Mutating a nanobody against an ArnR1-like winged helix-turn-helix domain-containing protein

Target sequence: MVVKRRSRLEVIMDIMFLIQSKGGKVKPTHILYGANLSHGVLKENLDFLISKDFIRRIGDDKRIFYEITKEGLSQINEFRRIQKFKNAFGID

Starting nanobody, numbered sequentially like the target: QVQLQESGGGLVQPGGSLRLSCAASGSTISTYYVGWYRQPPGKQREWVATITPSGNTYYADSVKGRFAISRDNAKNTVYLQMNDLKPEDTAVYYCNAVNWFGNSWGQGTQVTVSS

Predicted starting complex, target first:
Amino acid sequence: MVVKRRSRLEVIMDIMFLIQSKGGKVKPTHILYGANLSHGVLKENLDFLISKDFIRRIGDDKRIFYEITKEGLSQINEFRRIQKFKNAFGID
Amino acid sequence: QVQLQESGGGLVQPGGSLRLSCAASGSTISTYYVGWYRQPPGKQREWVATITPSGNTYYADSVKGRFAISRDNAKNTVYLQMNDLKPEDTAVYYCNAVNWFGNSWGQGTQVTVSS
Repeated sequence: MVVKRRSRLEVIMDIMFLIQSKGGKVKPTHILYGANLSHGVLKENLDFLISKDFIRRIGDDKRIFYEITKEGLSQINEFRRIQKFKNAFGID
Repeated sequence: QVQLQESGGGLVQPGGSLRLSCAASGSTISTYYVGWYRQPPGKQREWVATITPSGNTYYADSVKGRFAISRDNAKNTVYLQMNDLKPEDTAVYYCNAVNWFGNSWGQGTQVTVSS
């Protein structure tokens, strides 16, 4: 079965929702499997999210975690406000 | 938006079992990342377990091997099976569902483990 590719936005949001659903902090391997990503796609999107300060890398070489920042939470909230506005007016 | 209702809490002796339910309405639960959280008396809410839309499961170290999260999309419900309960598992348990359209919390259900 050919899996439909998610847009970059969909992948980014899935990563952030996974982290949020696990109390705001998650191991890289949990993101890989939980968001159904390849290692290359994971690296690209983690680098992007870190560069925007939406997540940060914490821990040491042996126990790496990613957590959502306040900026990341703010962006999720803004995204949802836009979706609610679209739904209220029937806009996709 | 999804609305969540927890049930199944109660008083149980150490070593006992309970099954919590998180029943969803207003939308299908199948697209949500669903987590169970708990708030022990006088402490902050802590993460317990998560099930993803694809069915992957994750657990906090303190409950691994004793708790099991599962989803029944036909009943629009997520469960937390809690086995070998200990006094430190005493808390209000909350379910949380998050996806593109929302971040919803239930009202909570009390679990008390006491000898």

All structures and binding effects described here are computed rather than measured.

Q: Is lysine in place of the binder's Tyr33 a predicted gain or loss for binding?

A: Seemingly a large loss, so the starting design remains the baseline. Tyr33, in CDR1, packs against target Phe17, Leu18 and Ser21, while the lysine variant has no reliable pose. A flexible, charged chain is probably a poor substitute for a ring on this largely nonpolar patch.

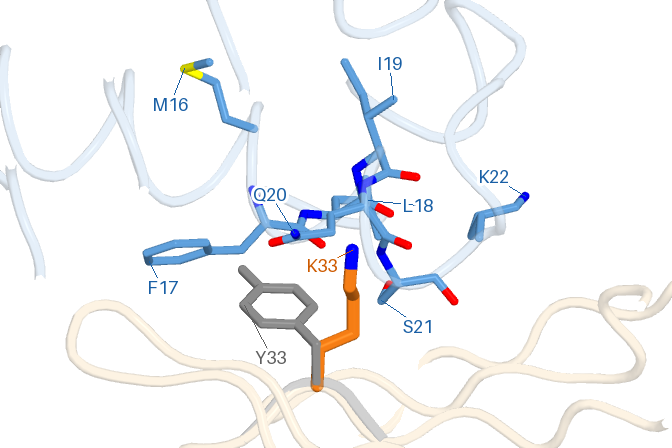
Lysine (orange) in place of Tyr33 (gray), laid onto the earlier pose, with target residues including Phe17, Leu18 and Ser21 in blue. Throughout, dashed lines are the polar contacts of just the one model drawn; a bond that most other predictions lack is treated as absent in the text.

Q: Does histidine in place of Asn99 raise, lower or preserve predicted binding?

A: It lowers it sharply, and the baseline stands. This CDR3 residue hydrogen-bonds to target Arg80 through its backbone. Histidine has the same backbone atoms, so that contact alone does not explain why the variant cannot be placed with confidence.

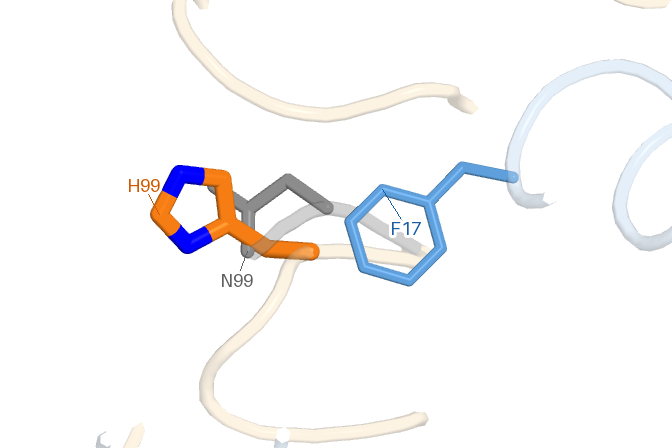
Histidine in place of Asn99, with target Phe17.

Q: What happens to modelled affinity with threonine in place of Trp100?

A: It falls steeply, and the mutation is dropped. From CDR3, Trp100 lies against target Glu10, Met13, Phe17 and Phe79. Threonine yields no dependable pose, plausibly because it is far too small to cover that surface.

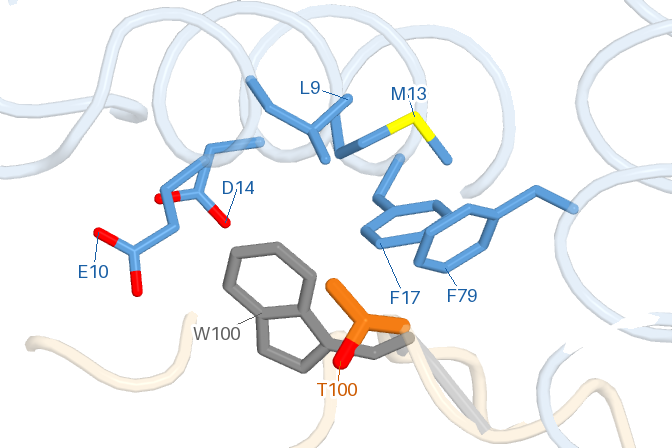
Threonine in place of Trp100, laid onto the earlier pose, with target Glu10, Met13, Phe17 and Phe79.

Q: What is the expected binding outcome of valine in place of Asn56?

A: Probably improved binding, and this variant becomes the baseline. Asn56, in CDR2, hydrogen-bonds to the backbone of the target's Tyr33, whereas valine only grazes target Tyr33 and Gly34. The contacts do not explain the gain, though a nonpolar group may be cheaper to shield from water here.

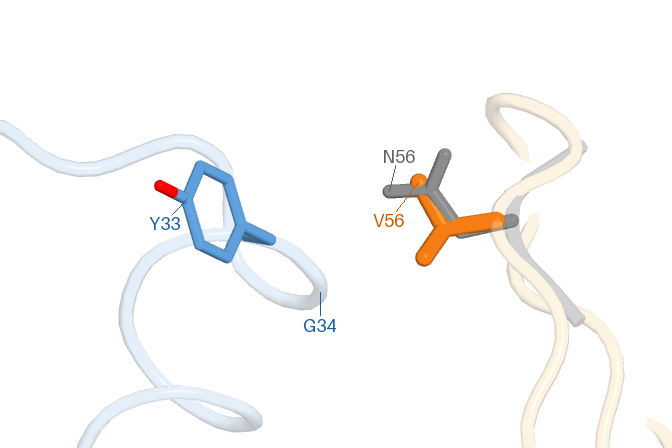
Valine in place of Asn56, with target Tyr33 and Gly34.

Q: Does glutamine in place of Thr52 reduce the binder's predicted hold?

A: Yes, greatly, so threonine stays. Thr52, in CDR2, lightly touches target Leu18 and Gly34, and with glutamine the pose becomes uncertain. There may be too little room for a longer polar side chain.

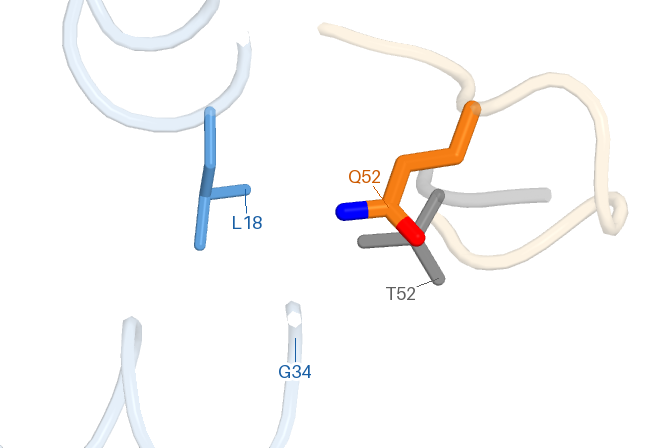
Glutamine in place of Thr52, with target Leu18 and Gly34.

Q: With tryptophan in place of Tyr33, is the binder predicted to bind more or less avidly than the baseline?

A: More avidly, and tryptophan is carried forward. In the baseline, tyrosine packs against target Phe17 and Leu18. Tryptophan keeps both and also reaches target Asp14 and Ser21, while the binder's Tyr58 gains contact with target Leu18. The broader ring likely covers this helix face more fully.

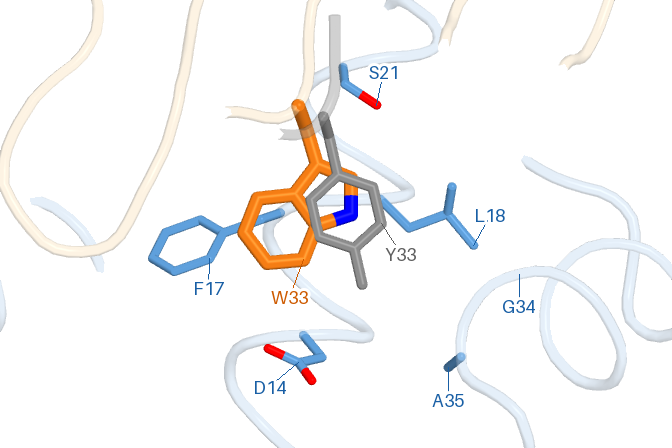
Tryptophan in place of Tyr33, with target Asp14, Phe17, Leu18 and Ser21.

Q: Are asparagine in place of Thr52 and leucine in place of Val98 together a predicted gain or loss?

A: Seemingly a large loss, and neither is kept. In the baseline, Thr52 brushes target Leu18 and Gly34, and Val98 in CDR3 rests on target Gln20 and Ser21. The variant has no trustworthy pose. Added polarity at 52 or added bulk at 98 could be responsible.

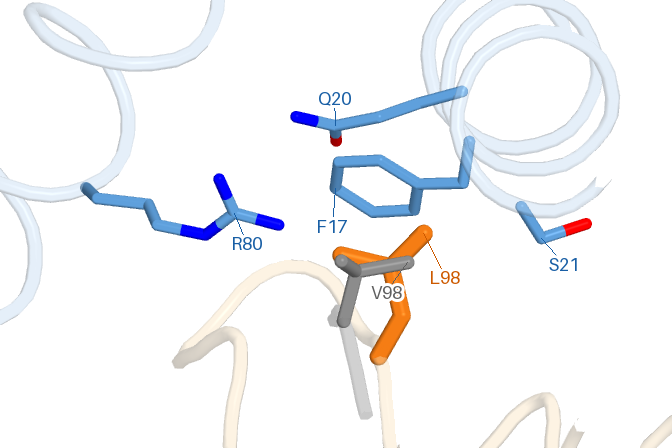
Leucine in place of Val98, with target Phe17, Gln20, Ser21 and Arg80.

Q: Do glycine in place of Thr52 and isoleucine in place of Val98 raise, lower or preserve predicted binding?

A: They lower it, leaving the baseline unchanged. Isoleucine adds target Phe17 to valine's contacts, but glycine makes no steady contact. The binder's Trp33 trades target Asp14 for Gly34, and its Tyr58 loses target Leu18. These shifts may outweigh the new packing, although the two mutations' effects cannot be separated.

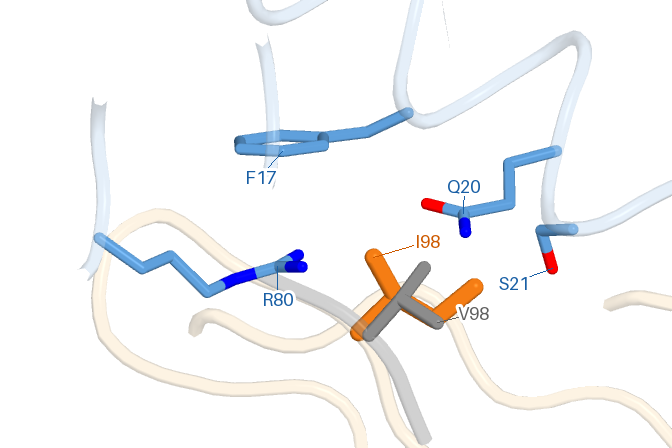
Isoleucine in place of Val98, with target Phe17, Gln20, Ser21 and Arg80.

Q: What happens to modelled affinity with glutamine in place of Asn99?

A: It falls sharply, so asparagine stays. Glutamine keeps the amide and adds just one methylene, yet the variant has no credible pose. Asparagine's exact length may help shape the loop that presents its backbone to target Arg80.

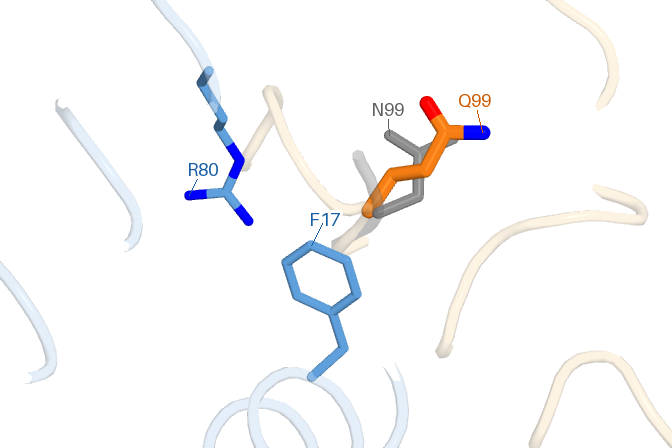
Glutamine in place of Asn99, laid onto the earlier pose, with target Phe17 and Arg80.

Q: What is the expected outcome of threonine in place of Tyr58 with leucine in place of Trp100?

A: Probably much diminished binding, and both are discarded. Tyr58, in CDR2, packs against target Leu18, Lys22 and His30 and hydrogen-bonds to the backbone of target His30 and Gly34. Trp100 covers the patch around target Phe17 and Phe79. With both rings gone the pose is unresolved, and neither mutation can be singled out.

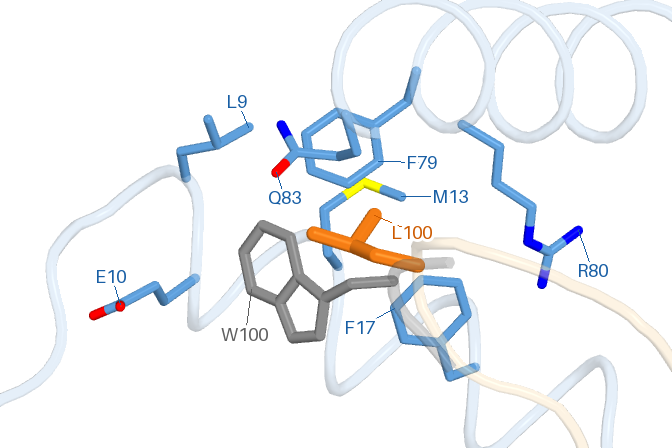
Leucine in place of Trp100, laid onto the earlier pose, with target Met13, Phe17, Phe79 and Gln83.

Q: Do leucine in place of Tyr58 and leucine in place of Phe101 reduce the predicted hold?

A: No, the hold becomes firmer, and both enter the baseline. Leu58 keeps only the packing on target His30. In CDR3, Phe101 packs against target Gln83, whereas Leu101 merely skims target Arg80 and Asn87.

The binder's framework contacts shift too. Its Tyr37 moves a hydrogen bond from the backbone of target Gln20 to that of Lys22, which it also packs against. Its Trp47 gains target His30, while its Thr50 in CDR2 stops packing on target Ser21 and Lys22. The smaller side chains may let the framework settle more closely, but neither can be credited alone.

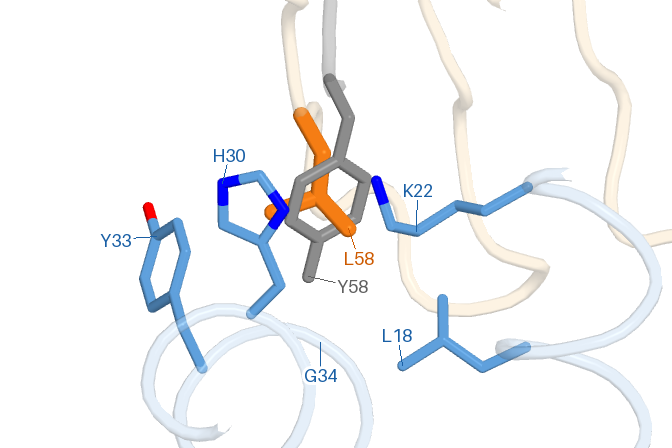
Leucine in place of Tyr58, with target Leu18, Lys22, His30 and Gly34.

Q: With arginine in place of Asn99 and isoleucine in place of Gly102, is binding predicted to be more or less avid?

A: Far less avid, and the baseline stands. Both original CDR3 residues hydrogen-bond to target Arg80 through their backbones, and the variant has no reliable pose. Arginine could repel Arg80, or isoleucine could distort the loop.

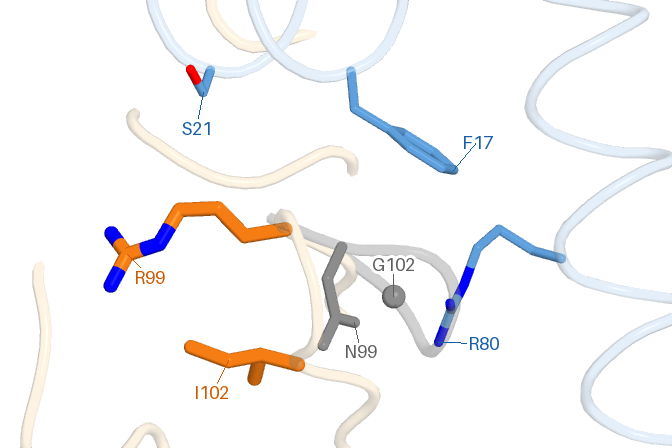
Arginine in place of Asn99 and isoleucine in place of Gly102, with target Phe17, Ser21 and Arg80.

Q: Is serine in place of Asn99 a predicted gain or loss?

A: Seemingly a large loss, so it is set aside. Serine retains the backbone hydrogen bond to target Arg80, leaving the drop unexplained by contacts. Since smaller and larger replacements both fare poorly, asparagine may have a specific role in supporting CDR3.

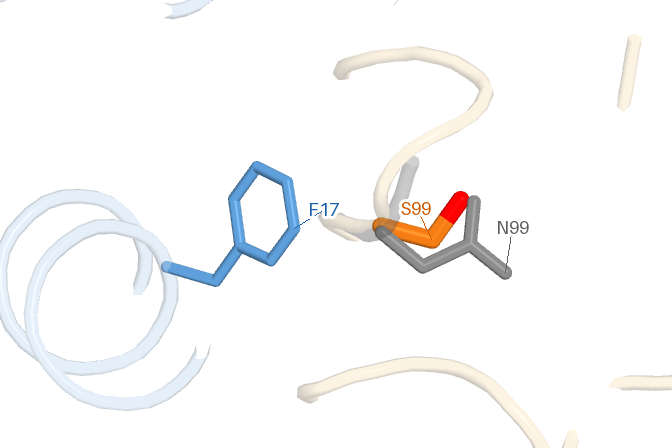
Serine in place of Asn99, with target Phe17.

Q: Do arginine in place of Tyr59 and alanine in place of Val98 raise, lower or preserve predicted binding?

A: They lower it greatly, and neither is kept. Tyr59, in CDR2, only grazes target His30, while Val98 packs against target Phe17 and Gln20 in this baseline. The variant's placement is uncertain. Alanine may leave a gap, though the added charge could also matter.

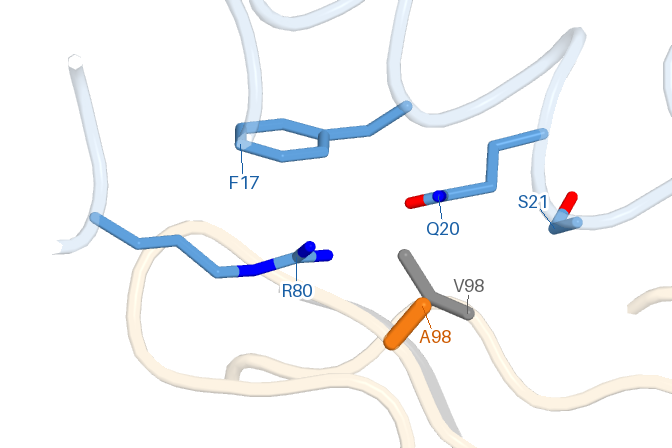
Alanine in place of Val98, with target Phe17, Gln20, Ser21 and Arg80.

Q: What happens to modelled affinity with aspartate in place of Trp100 and histidine in place of Leu101?

A: It falls steeply, and the baseline is unchanged. Trp100 now lies against target Phe17, Phe79 and Gln83, and Leu101 brushes target Arg80 and Asn87. No dependable pose emerges for the pair. A small charged group likely suits the two phenylalanines poorly, but histidine's share is unknown.

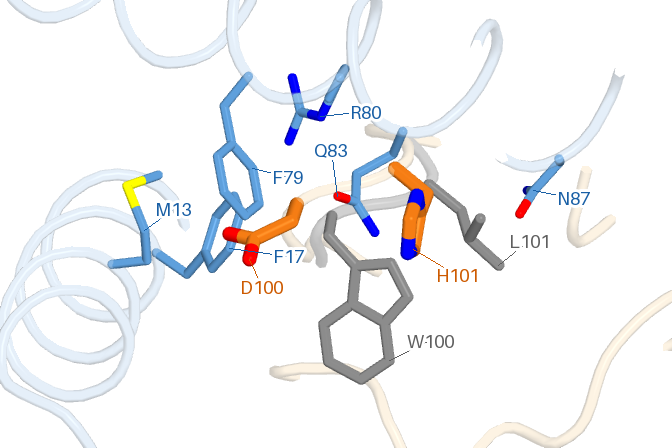
Aspartate in place of Trp100 and histidine in place of Leu101, laid onto the earlier pose, with target Phe17, Phe79, Arg80 and Asn87.

Q: What is the expected outcome of tyrosine in place of Trp33 with aspartate in place of Asn103?

A: Probably much diminished binding, so both are dropped. Tyrosine still packs against target Phe17 and Leu18, and hydrogen-bonds to target Asp14 where tryptophan packs on it. In CDR3, Asp103 hydrogen-bonds to target Gln20, which asparagine only skims along with Arg80. New hydrogen bonds need not repay the cost of displacing water. The result fits the earlier preference for tryptophan, although aspartate may contribute.

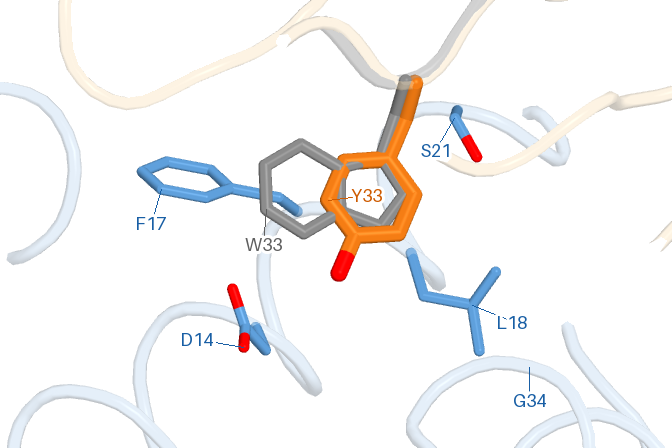
Tyrosine in place of Trp33, with target Asp14, Phe17 and Leu18.

Q: Does glutamine in place of Gly102 reduce the predicted hold?

A: Yes, greatly, and glycine stays. Its backbone hydrogen-bonds to target Arg80, whereas the glutamine variant cannot be placed reliably. A side chain here may crowd the site or hinder a backbone turn that glycine adopts easily.

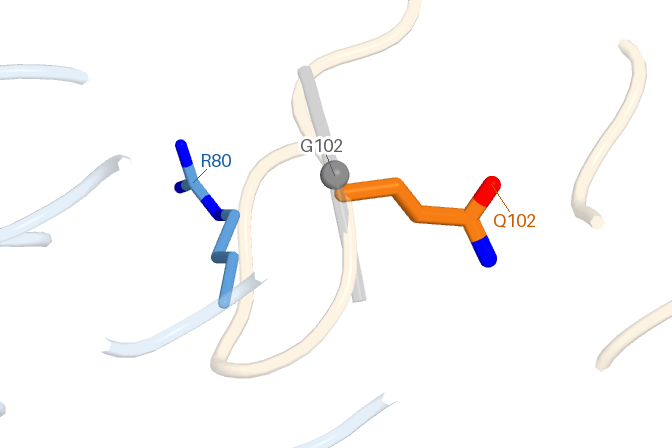
Glutamine in place of Gly102, with target Arg80.

Q: With alanine in place of Gly35 and valine in place of Thr52, is binding predicted to be more or less avid?

A: More avid, and both are kept. In CDR1, alanine grazes target Ser21 just as glycine does. Thr52 packs on target Gly34 in this baseline, while valine lightly touches target Leu18 and Gly34. The binder's Thr50 gains a hydrogen bond to target Ser21, although its Tyr37 loses the bond to target Lys22's backbone and its Val56 loses packing on target Gly34. Valine preserves threonine's branched shape without the hydroxyl, and alanine may stiffen the binder, but either could account for the gain.

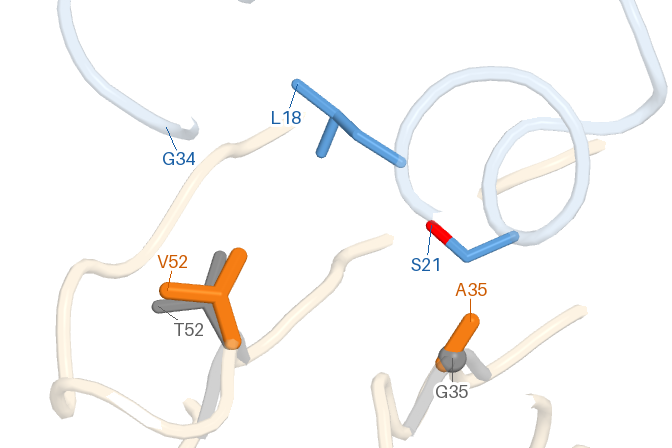
Valine in place of Thr52 and alanine in place of Gly35, with target Leu18, Ser21 and Gly34.

This last variant is the best overall, with a confidently modelled interface and far better predicted binding than the start. It carries Trp33, Ala35, Val52, Val56, Leu58 and Leu101.

Final sequence: QVQLQESGGGLVQPGGSLRLSCAASGSTISTYWVAWYRQPPGKQREWVATIVPSGVTLYADSVKGRFAISRDNAKNTVYLQMNDLKPEDTAVYYCNAVNWLGNSWGQGTQVTVSS

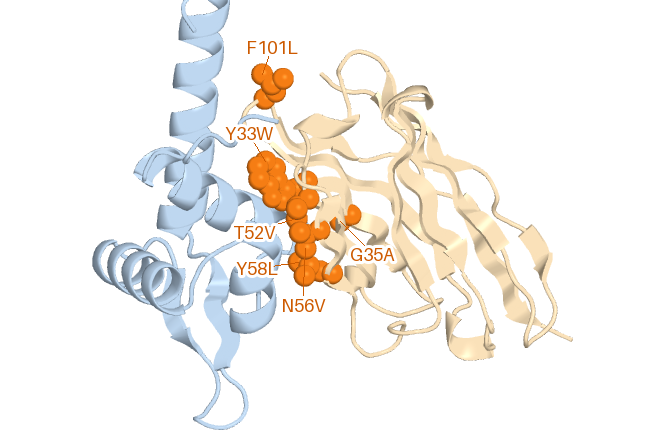
The final complex, with the target pale blue, the binder pale orange and side chains that differ from the start as orange spheres.

The predictions favor broad aromatic rings around target Phe17. The binder's Trp33 covers it along with target Asp14 and Leu18, and Trp100 covers it along with target Phe79 and Gln83. The binder's Val98 adds compact packing on target Phe17 and Gln20, while its Asn99 and Gly102 present their backbones to target Arg80.

Elsewhere, the binder's Tyr37 hydrogen-bonds to the backbone of target Ser21 and Gly23, its Thr50 bonds to target Ser21, its Trp47 packs against target Lys22 and His30, and its Asp61 forms a salt bridge with target Lys27. None of these binder residues is itself mutated in any trial. Near target His30, Tyr33 and Gly34, the predictions favor modest nonpolar side chains at binder positions 52, 56 and 58, with only 56 tested that way alone.

They disfavor smaller or charged residues at binder positions 33 and 100, a long polar side chain at 52, and every replacement tried for Asn99 or Gly102. Changes to Val98 also fare poorly, though always in company with another mutation.